Fitting a two-helix binder to ribonuclease III

How can a small protein grip a surface where greasy side chains lie interspersed with charged ones? This site, on ribonuclease III from Methanosarcinaceae, is mostly helical and offers leucine, isoleucine and aromatic rings alongside lysine, aspartate and glutamate. A binder must cover the nonpolar parts without stranding charges or hydrogen-bonding groups away from water.

Target sequence: MGIDNEIMVKDNIEDIIGYPFKNKRLLEQALTTTAYSNENCCNDQSELQTIGDAVIKLVLTELAMIEKGNTTRHLITVCRINQEDKTGLAKVARDLKIEPFIKLGIGQKKQNHGNSDHVLAETLEAVAGAIYIDGGFDKTKDIMKKWFED

Starting binder, 70 residues: DDDDDDDDEVYRALFREALDLLEKVRRAAKKRSRSGNKKFVAMMIDSLSAKVEALLARMARFARRRRRRR

Structure prediction before any mutation:
Amino acid sequence: MGIDNEIMVKDNIEDIIGYPFKNKRLLEQALTTTAYSNENCCNDQSELQTIGDAVIKLVLTELAMIEKGNTTRHLITVCRINQEDKTGLAKVARDLKIEPFIKLGIGQKKQNHGNSDHVLAETLEAVAGAIYIDGGFDKTKDIMKKWFED
Amino acid sequence: DDDDDDDDEVYRALFREALDLLEKVRRAAKKRSRSGNKKFVAMMIDSLSAKVEALLARMARFARRRRRRR
């Protein structure tokens, strides 16, 4: 057995994202693209992604309200970042190395779409939504703070 | 200076309202066991998205108002 197999066994998606799920099916759903779901008749990430988008916006808003005081200028900066932060989310997803765990459709695999900003950002949003459903708002905030520390 | 305190209360109230709605979505999503519940959860998610956008728009409006008062 090669070292690569042992490395893959040691890399746990829950350790990568920093949250041990109580309901593992939420995590599986969060990692499942619509293309994969259409080919395999399972639940996709889309509902979780929509919830996660809202959760992320509220977490970032709360962090901005606490970290630098309550100035109106600071809140505007957070709102603008929330509107434009898909590239930042994709970078976080790449830094975490979640791509190998994303269930992609056949066409997506051929086009290496697992490495696209779109797929990565939407999947990270779905993971945030899944953490929120499983663990609640404060837990999701704590996890996301670690994602953005670097 | 005094106006910043009043705006802070408005932002916190709007944030709390959005968070309360988000928690309702979470509860509904956790109870999903039938296709009817799935449609109900989707409707609540649409409502949440609209509320979050309204919160962000109102925060931006307050910021524009403060810049004009310089």
């Amino acid at each position: 057995m090669g070292i690569d197999n042992e490395i893959m066994v040691k890399d746990n998606i829950e350790d990568i994202i920093g949250y041990p799920f109580k309901n593992k099916r939420l995590l599986e759903q969060a990692l499942t693209t619509t293309a994969y779901s259409n080919e395999n008749c399972c639940n996709d990430q889309s509902e979780l992604q929509t919830i996660g988008d809202a959760v992320i916006k509220l977490v970032l808003t709360e962090l901005a309200m606490i970290e630098k005081g309550n100035t109106t200028r600071h809140l505007i900066t957070v709102c603008r970042i929330n509107q434009e932060d898909k590239t930042g989310l994709a970078k976080v997803a790449r830094d975490l190395k979640i791509e190998p765990f994303i269930k992609l459709g056949i066409g997506q695999k051929k086009q290496n779409h697992g490495n696209s900003d779109h797929v990565l950002a939407e999947t990270l949003e779905a993971v945030a939504g899944a953490i929120y459903i499983d663990g609640g708002f404060d837990k999701t905030k704590d996890i996301m703070k670690k994602w953005f520390e670097d | 200076d005094d106006d910043d305190d009043d705006d802070d209360e408005v932002y916190r109230a709007l944030f709390r309202e959005a968070l309360d709605l988000l928690e309702k979505v979470r509860r509904a999503a956790k109870k999903r066991s039938r296709s009817g519940n799935k449609k109900f959860v989707a409707m609540m998610i649409d409502s949440l998205s609209a509320k979050v956008e309204a919160l962000l728009a109102r925060m931006a409006r307050f910021a524009r108002r403060r810049r004009r008062r310089r």

All structures and outcomes here are computed predictions, with no experimental check. Each step makes several swaps in the binder and is compared with the reference, the best design so far.

1. Q: At your best estimate, do asparagine in place of Asp8, glutamine in place of Arg12 and proline in place of Arg26 strengthen, weaken or preserve binding? A: They weaken it greatly, by this prediction, and no reliable complex emerges. All lie in helix 1. Asp8 has no lasting contact, Arg12 rests against target Met65, and Arg26 hydrogen-bonds to the backbone of target Tyr132 and Ile133. Proline cannot make those bonds and tends to break helices, so it is the likeliest culprit.

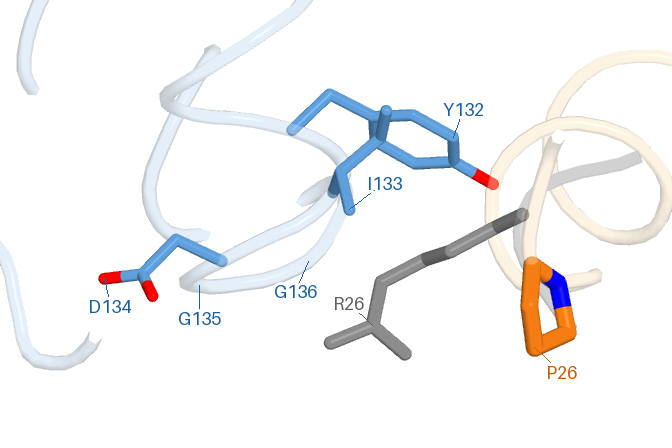
Proline in place of Arg26, overlaid on the reference pose near target Tyr132 to Gly136, with the old side chain gray, the new one orange and target residues blue. Each close-up shows one of several predicted models, with close polar atoms joined by dashes; only those that persist from model to model count as bonds in the text.

2. Q: With glutamate in place of both Arg12 and Arg26, and methionine in place of Leu22, predicted binding stays about equal. True or false? A: False; it is far worse, with no dependable placement. In the reference, Leu22 nestles among target Val55, Leu58, Tyr132 and Phe137. Methionine is greasy too, but more flexible, while glutamate at 26 would point an acid at backbone oxygens. Either could contribute.

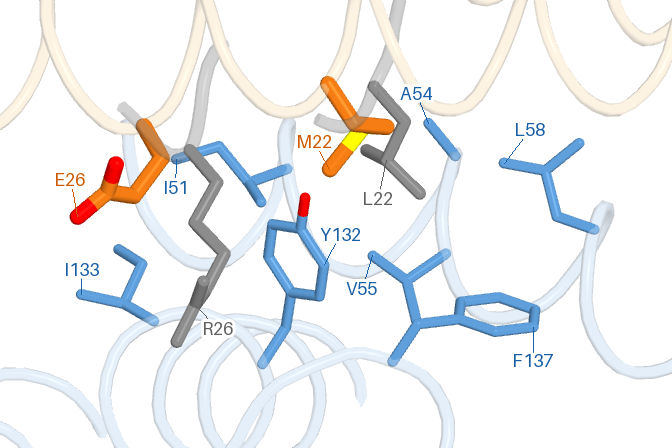
Methionine in place of Leu22 and glutamate in place of Arg26, near target Val55, Leu58, Tyr132 and Phe137.

3. Q: Would tryptophan in place of Arg26 and histidine in place of Ile45 be a gain or a loss for binding? A: A large predicted loss, leaving the binder's position uncertain. Tryptophan offers bulk but cannot copy arginine's spread of hydrogen-bond donors. Histidine brings a polar ring to helix 2, where Ile45 covers target Thr50 and Ile51. Both helices may suffer.

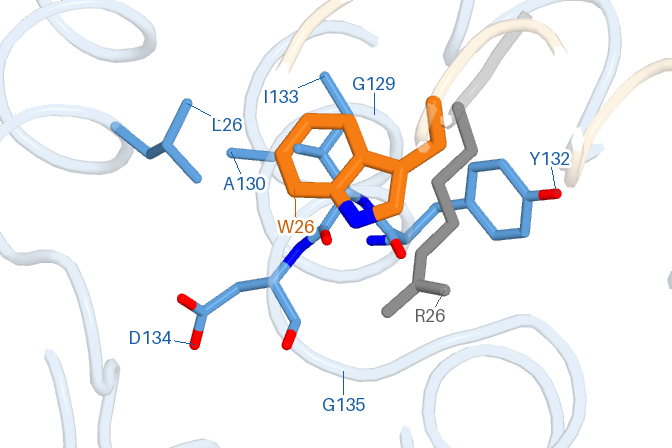
Tryptophan in place of Arg26, overlaid on the reference pose near target Tyr132, Ile133 and Asp134.

4. Q: Would phenylalanine in place of Tyr11, valine in place of Phe62 and methionine in place of Arg64 disrupt binding? A: No, they are predicted to enhance it, and this variant becomes the reference. The binder repositions, and the ring at 11 leaves target Leu75 for Thr61 and Met65. Shedding a hydroxyl may suit that largely nonpolar patch. Binder positions 62 and 64 make no lasting contact before or after, though indirect effects could earn them some credit.

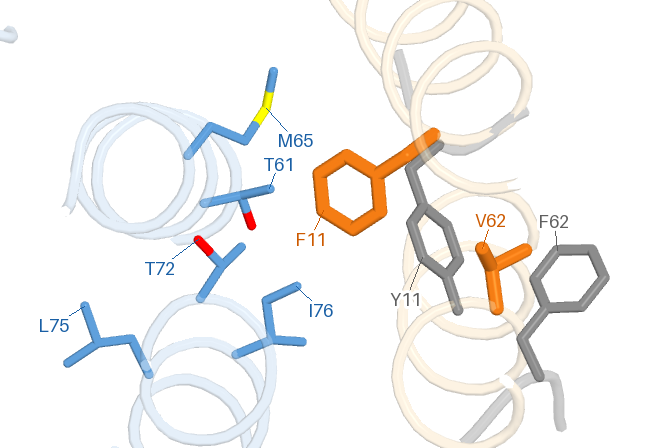
Phenylalanine in place of Tyr11 and valine in place of Phe62, near target Thr61, Met65 and Leu75.

5. Q: Do you expect alanine in place of Val25, leucine in place of Arg32 and valine in place of Glu53 to strengthen, weaken or preserve binding? A: They weaken it sharply, by this estimate, and no trustworthy arrangement is found. Alanine has less reach than Val25 toward target Ile51, and leucine cannot keep Arg32's salt bridge to target Glu47. Glu53 only grazes target Lys57, so the other swaps seem more suspect.

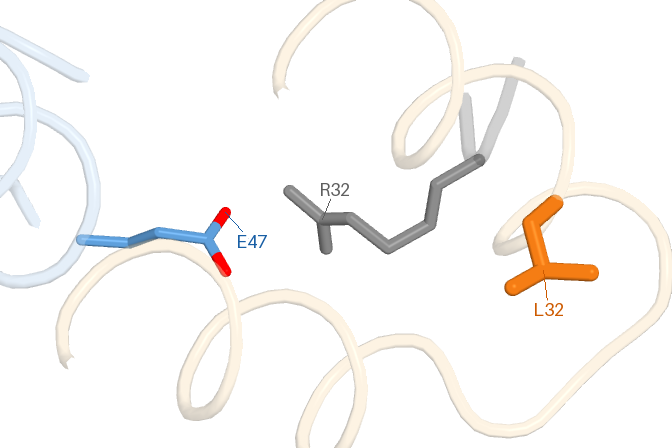
Leucine in place of Arg32, overlaid on the reference pose beside target Glu47.

6. Q: With isoleucine in place of Lys38 and phenylalanine in place of Ala57, the binder matches the reference. True or false? A: False; its predicted binding is much worse. Neither helix 2 position starts with a steady target contact. Afterward the binder sits differently, Ile38 still makes none, and its Phe57 just brushes target Asn82. These contacts do not explain so large a drop.

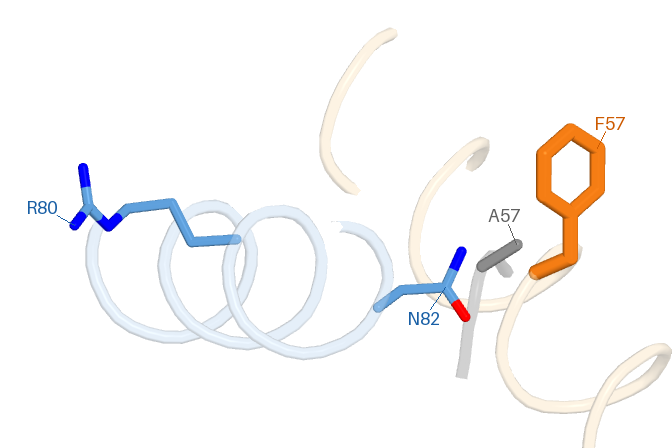
Phenylalanine in place of Ala57, near target Arg80 and Asn82.

7. Q: Are asparagine in place of Asp4, histidine in place of Phe15 and alanine in place of Val25 a gain or a loss? A: A heavy loss in predicted binding. Phe15 lies against target Leu58, Glu62, Met65 and Phe137. In the altered pose, histidine hydrogen-bonds to Glu62 but gives up Leu58 and Phe137, and Ala25 loses target Ile51. Position 4 stays clear of the interface. The new bond apparently cannot repay the lost nonpolar contact.

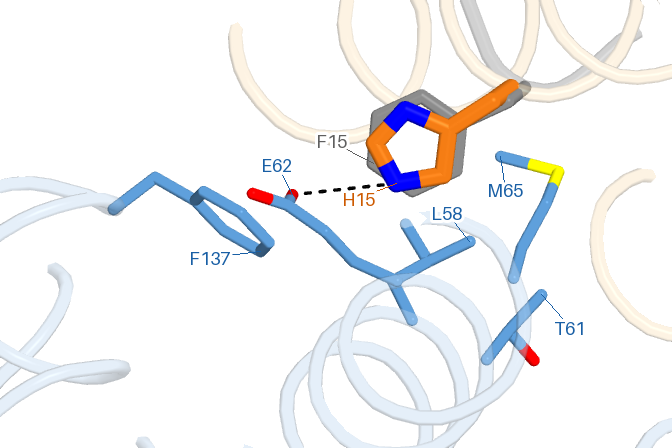
Histidine in place of Phe15, near target Leu58, Glu62, Met65 and Phe137.

8. Q: Would glycine in place of Lys30 and glutamate in place of Leu56 disrupt binding? A: Yes, severely, the prediction says. Glu56 keeps leucine's contact with target Lys57 and adds a salt bridge, and the displaced binder brings Val52 against target Leu58. But position 30 loses its faint touch on target Ile133. Glycine may loosen helix 1, or a charge at 56 may be costly to bury.

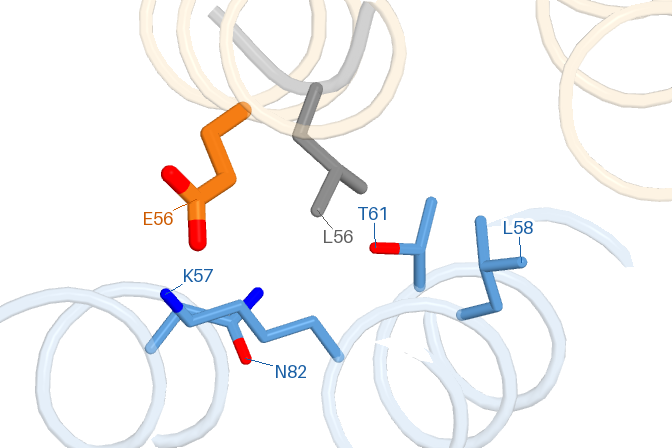
Glutamate in place of Leu56, near target Lys57, Leu58 and Thr61.

9. Q: What is your estimate for tyrosine in place of Phe11 and leucine in place of Phe15: stronger, weaker or unchanged binding? A: Far weaker, as modelled. Tyr11 keeps target Thr61 and Met65 and adds Ala64 and Ile76. Leu15 keeps target Leu58 and reaches Thr61, but loses Glu62, Met65 and Phe137. The binder moves, bringing its Glu17, Ala18 and Leu21 against target Lys57, Ala54 and Thr50, respectively. New contacts need not mean a better fit; perhaps the ring at 15 holds the helix in register.

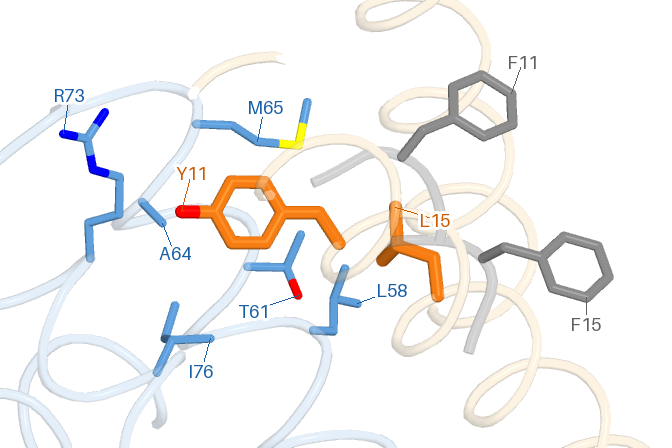
Tyrosine in place of Phe11 and leucine in place of Phe15, with the old binder overlaid on the new pose near target Leu58, Thr61 and Met65.

10. Q: Methionine in place of Leu19 and phenylalanine in place of Arg32 leave binding about equal. True or false? A: False; it is computed to be far poorer. Met19 meets target Phe137 as leucine does, and a change in pose adds target Thr61 to Phe15's neighbours. Phe32, however, only skims target Glu47. The missing salt bridge is the most visible cost, though it is not tested alone.

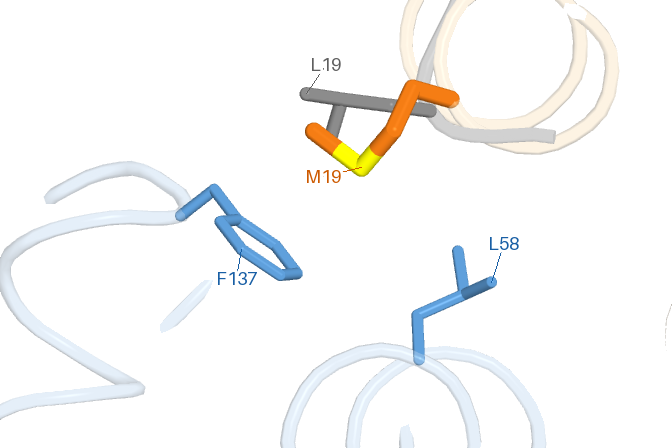
Methionine in place of Leu19, near target Leu58 and Phe137.

11. Q: Gain or loss: glutamine in place of Arg26, valine in place of Ala42 and arginine in place of Leu56? A: A major predicted loss, with no convincing docking. Glutamine donates hydrogen bonds but is shorter than arginine and uncharged. Valine adds bulk where Ala42 just reaches target Glu47, and Arg56 would put a positive charge beside target Lys57. Any of these could hurt.

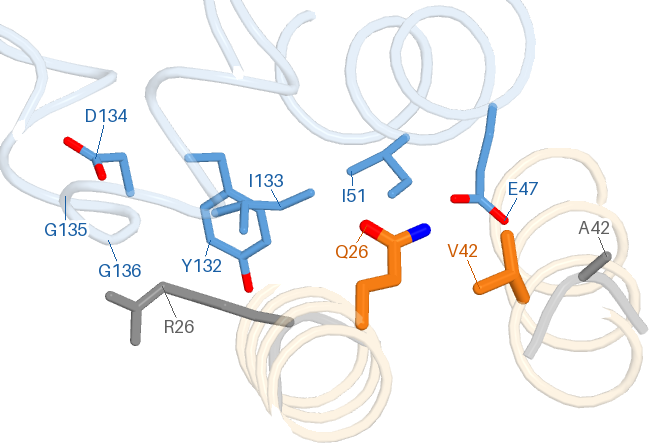
Glutamine in place of Arg26 and valine in place of Ala42, overlaid on the reference pose near target Glu47, Tyr132 and Ile133.

12. Q: Is binding disrupted by leucine in place of Phe15, phenylalanine in place of Leu19 and asparagine in place of Arg26? A: Yes, badly, by this prediction, which cannot place the binder securely. Phe15 and Leu19 both touch target Phe137, and exchanging them preserves greasiness but changes shape. Asparagine is probably too short to reach the target backbone as Arg26 does.

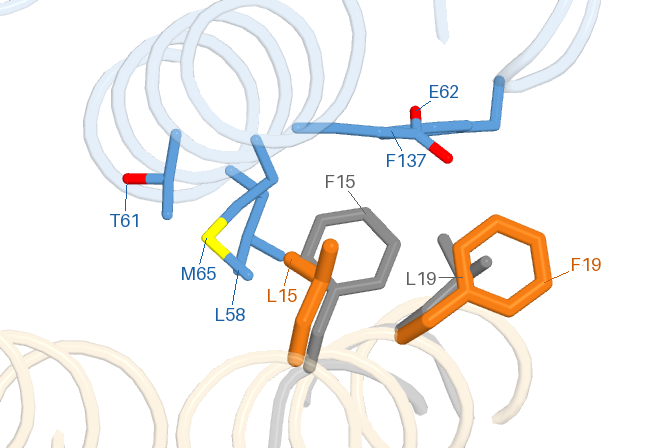
Leucine in place of Phe15 and phenylalanine in place of Leu19, near target Leu58, Glu62 and Phe137.

13. Q: Would you estimate that leucine in place of Phe15, methionine in place of Arg26 and leucine in place of Arg66 strengthen, weaken or preserve binding? A: They weaken predicted binding drastically, and the complex is left unresolved. Arg66 has no steady partner in the reference. Methionine could mimic Arg26's nonpolar stem along target Tyr132 and Ile133, but not its hydrogen bonds. With the ring at 15 also gone, the blame cannot be divided.

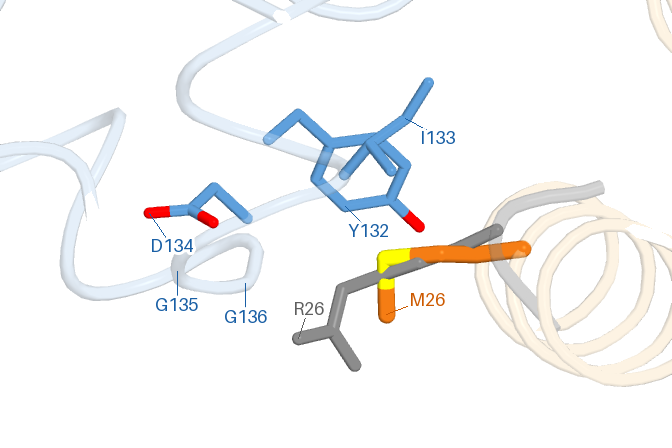
Methionine in place of Arg26, overlaid on the reference pose near target Tyr132, Ile133 and Gly136.

14. Q: With glutamine in place of Lys30, valine in place of Leu56 and isoleucine in place of Ala63, the variant and the reference bind about equally. True or false? A: False; the variant is predicted to bind better and becomes the reference. Gln30 turns a glancing touch into a hydrogen bond with the backbone of target Ile133. Val56 keeps target Lys57 and adds Leu58. Where Ala63 scarcely meets target Ile76, isoleucine fits against Thr61, Ala64, Met65 and Leu75. As the binder resettles, its Glu53, Met59 and Met64 reach target Ala54, Leu58 and Leu75, respectively. Better seating of helix 2 and the new bond may share the credit.

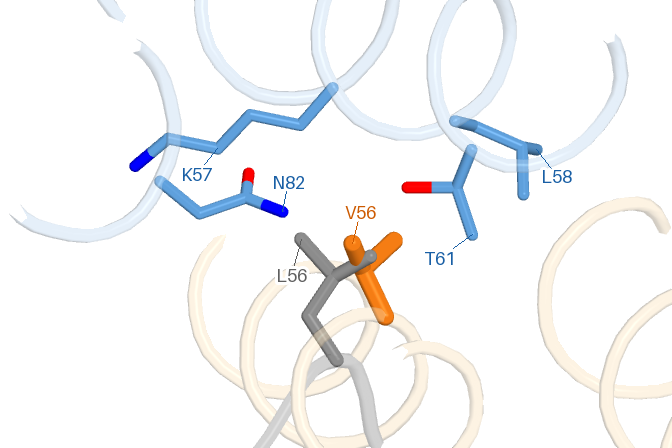
Valine in place of Leu56, near target Lys57, Leu58 and Thr61.

15. Q: Would alanine in place of Lys39 and valine in place of Glu53 bring a gain or a loss? A: A predicted gain, and both carry into the new reference. Position 39 has no lasting contact either way. The binder's Glu53 forms a salt bridge with target Lys57 but also sits near the like charge of target Asp53. Valine gives up both interactions while staying against target Ala54 and Lys57, and Val56 gains target Thr61. Relief of repulsion plausibly outweighs the lost bridge. The same valine appears in step 5, where its companion swaps or the earlier pose may have masked any benefit.

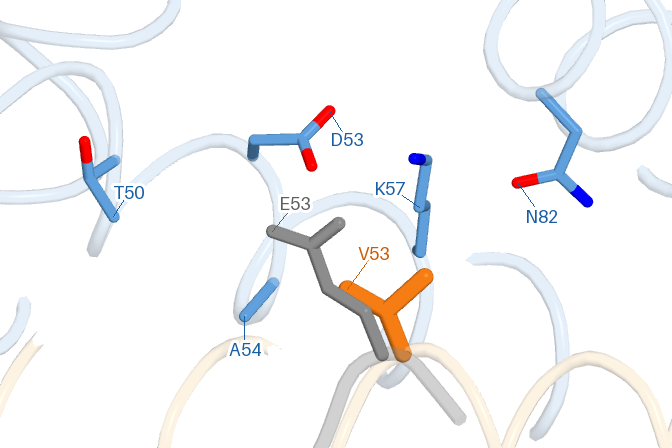
Valine in place of Glu53, near target Asp53, Ala54 and Lys57.

16. Q: Would isoleucine in place of Ala18, leucine in place of Arg26 and lysine in place of Arg32 disrupt binding? A: Yes, the predicted disruption is severe, and no credible pose remains. Isoleucine may crowd target Leu58, which Ala18 already touches. Lysine keeps the charge that pairs with target Glu47, but leucine at 26 cannot hydrogen-bond through its side chain.

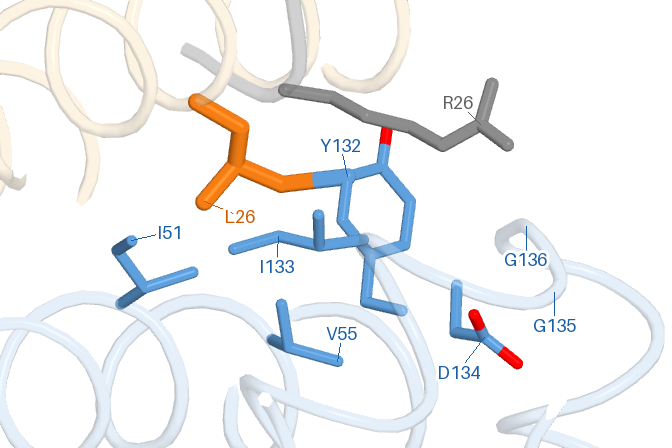
Leucine in place of Arg26, overlaid on the reference pose near target Tyr132, Ile133 and Gly136.

The best design is the reference from step 15, combining the swaps of steps 4, 14 and 15. It is predicted to bind far better than the start, with a confidently modelled interface.

Final binder: DDDDDDDDEVFRALFREALDLLEKVRRAAQKRSRSGNKAFVAMMIDSLSAKVVALVARMARVIMRRRRRR

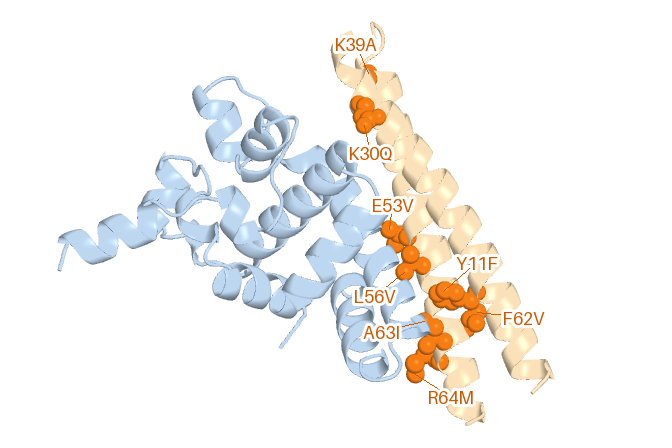
The whole final complex, with the target pale blue, the binder pale orange and side chains that differ from the start as orange spheres.

What does this target want? The predictions favor a nonpolar stripe on binder helix 1: phenylalanines at 11 and 15, a small Ala18, leucines at 19 and 22, and Val25, running from target Met65 past Leu58 and Phe137 to Ile51. Beside it, Arg26 and Gln30 bond to the target backbone around Ile133, and Arg32 pairs with target Glu47. On helix 2 they favor aliphatic side chains: Ile45 against target Ile51, valines at 53 and 56 along target Lys57, and Ile63 by target Met65 and Leu75.

The predictions argue against replacing Arg26, Arg32 or Phe15, shrinking Val25, charging position 56, or placing an acid near target Asp53. Since swaps always come in groups, each preference is an inference, with the most repeated support going to Arg26.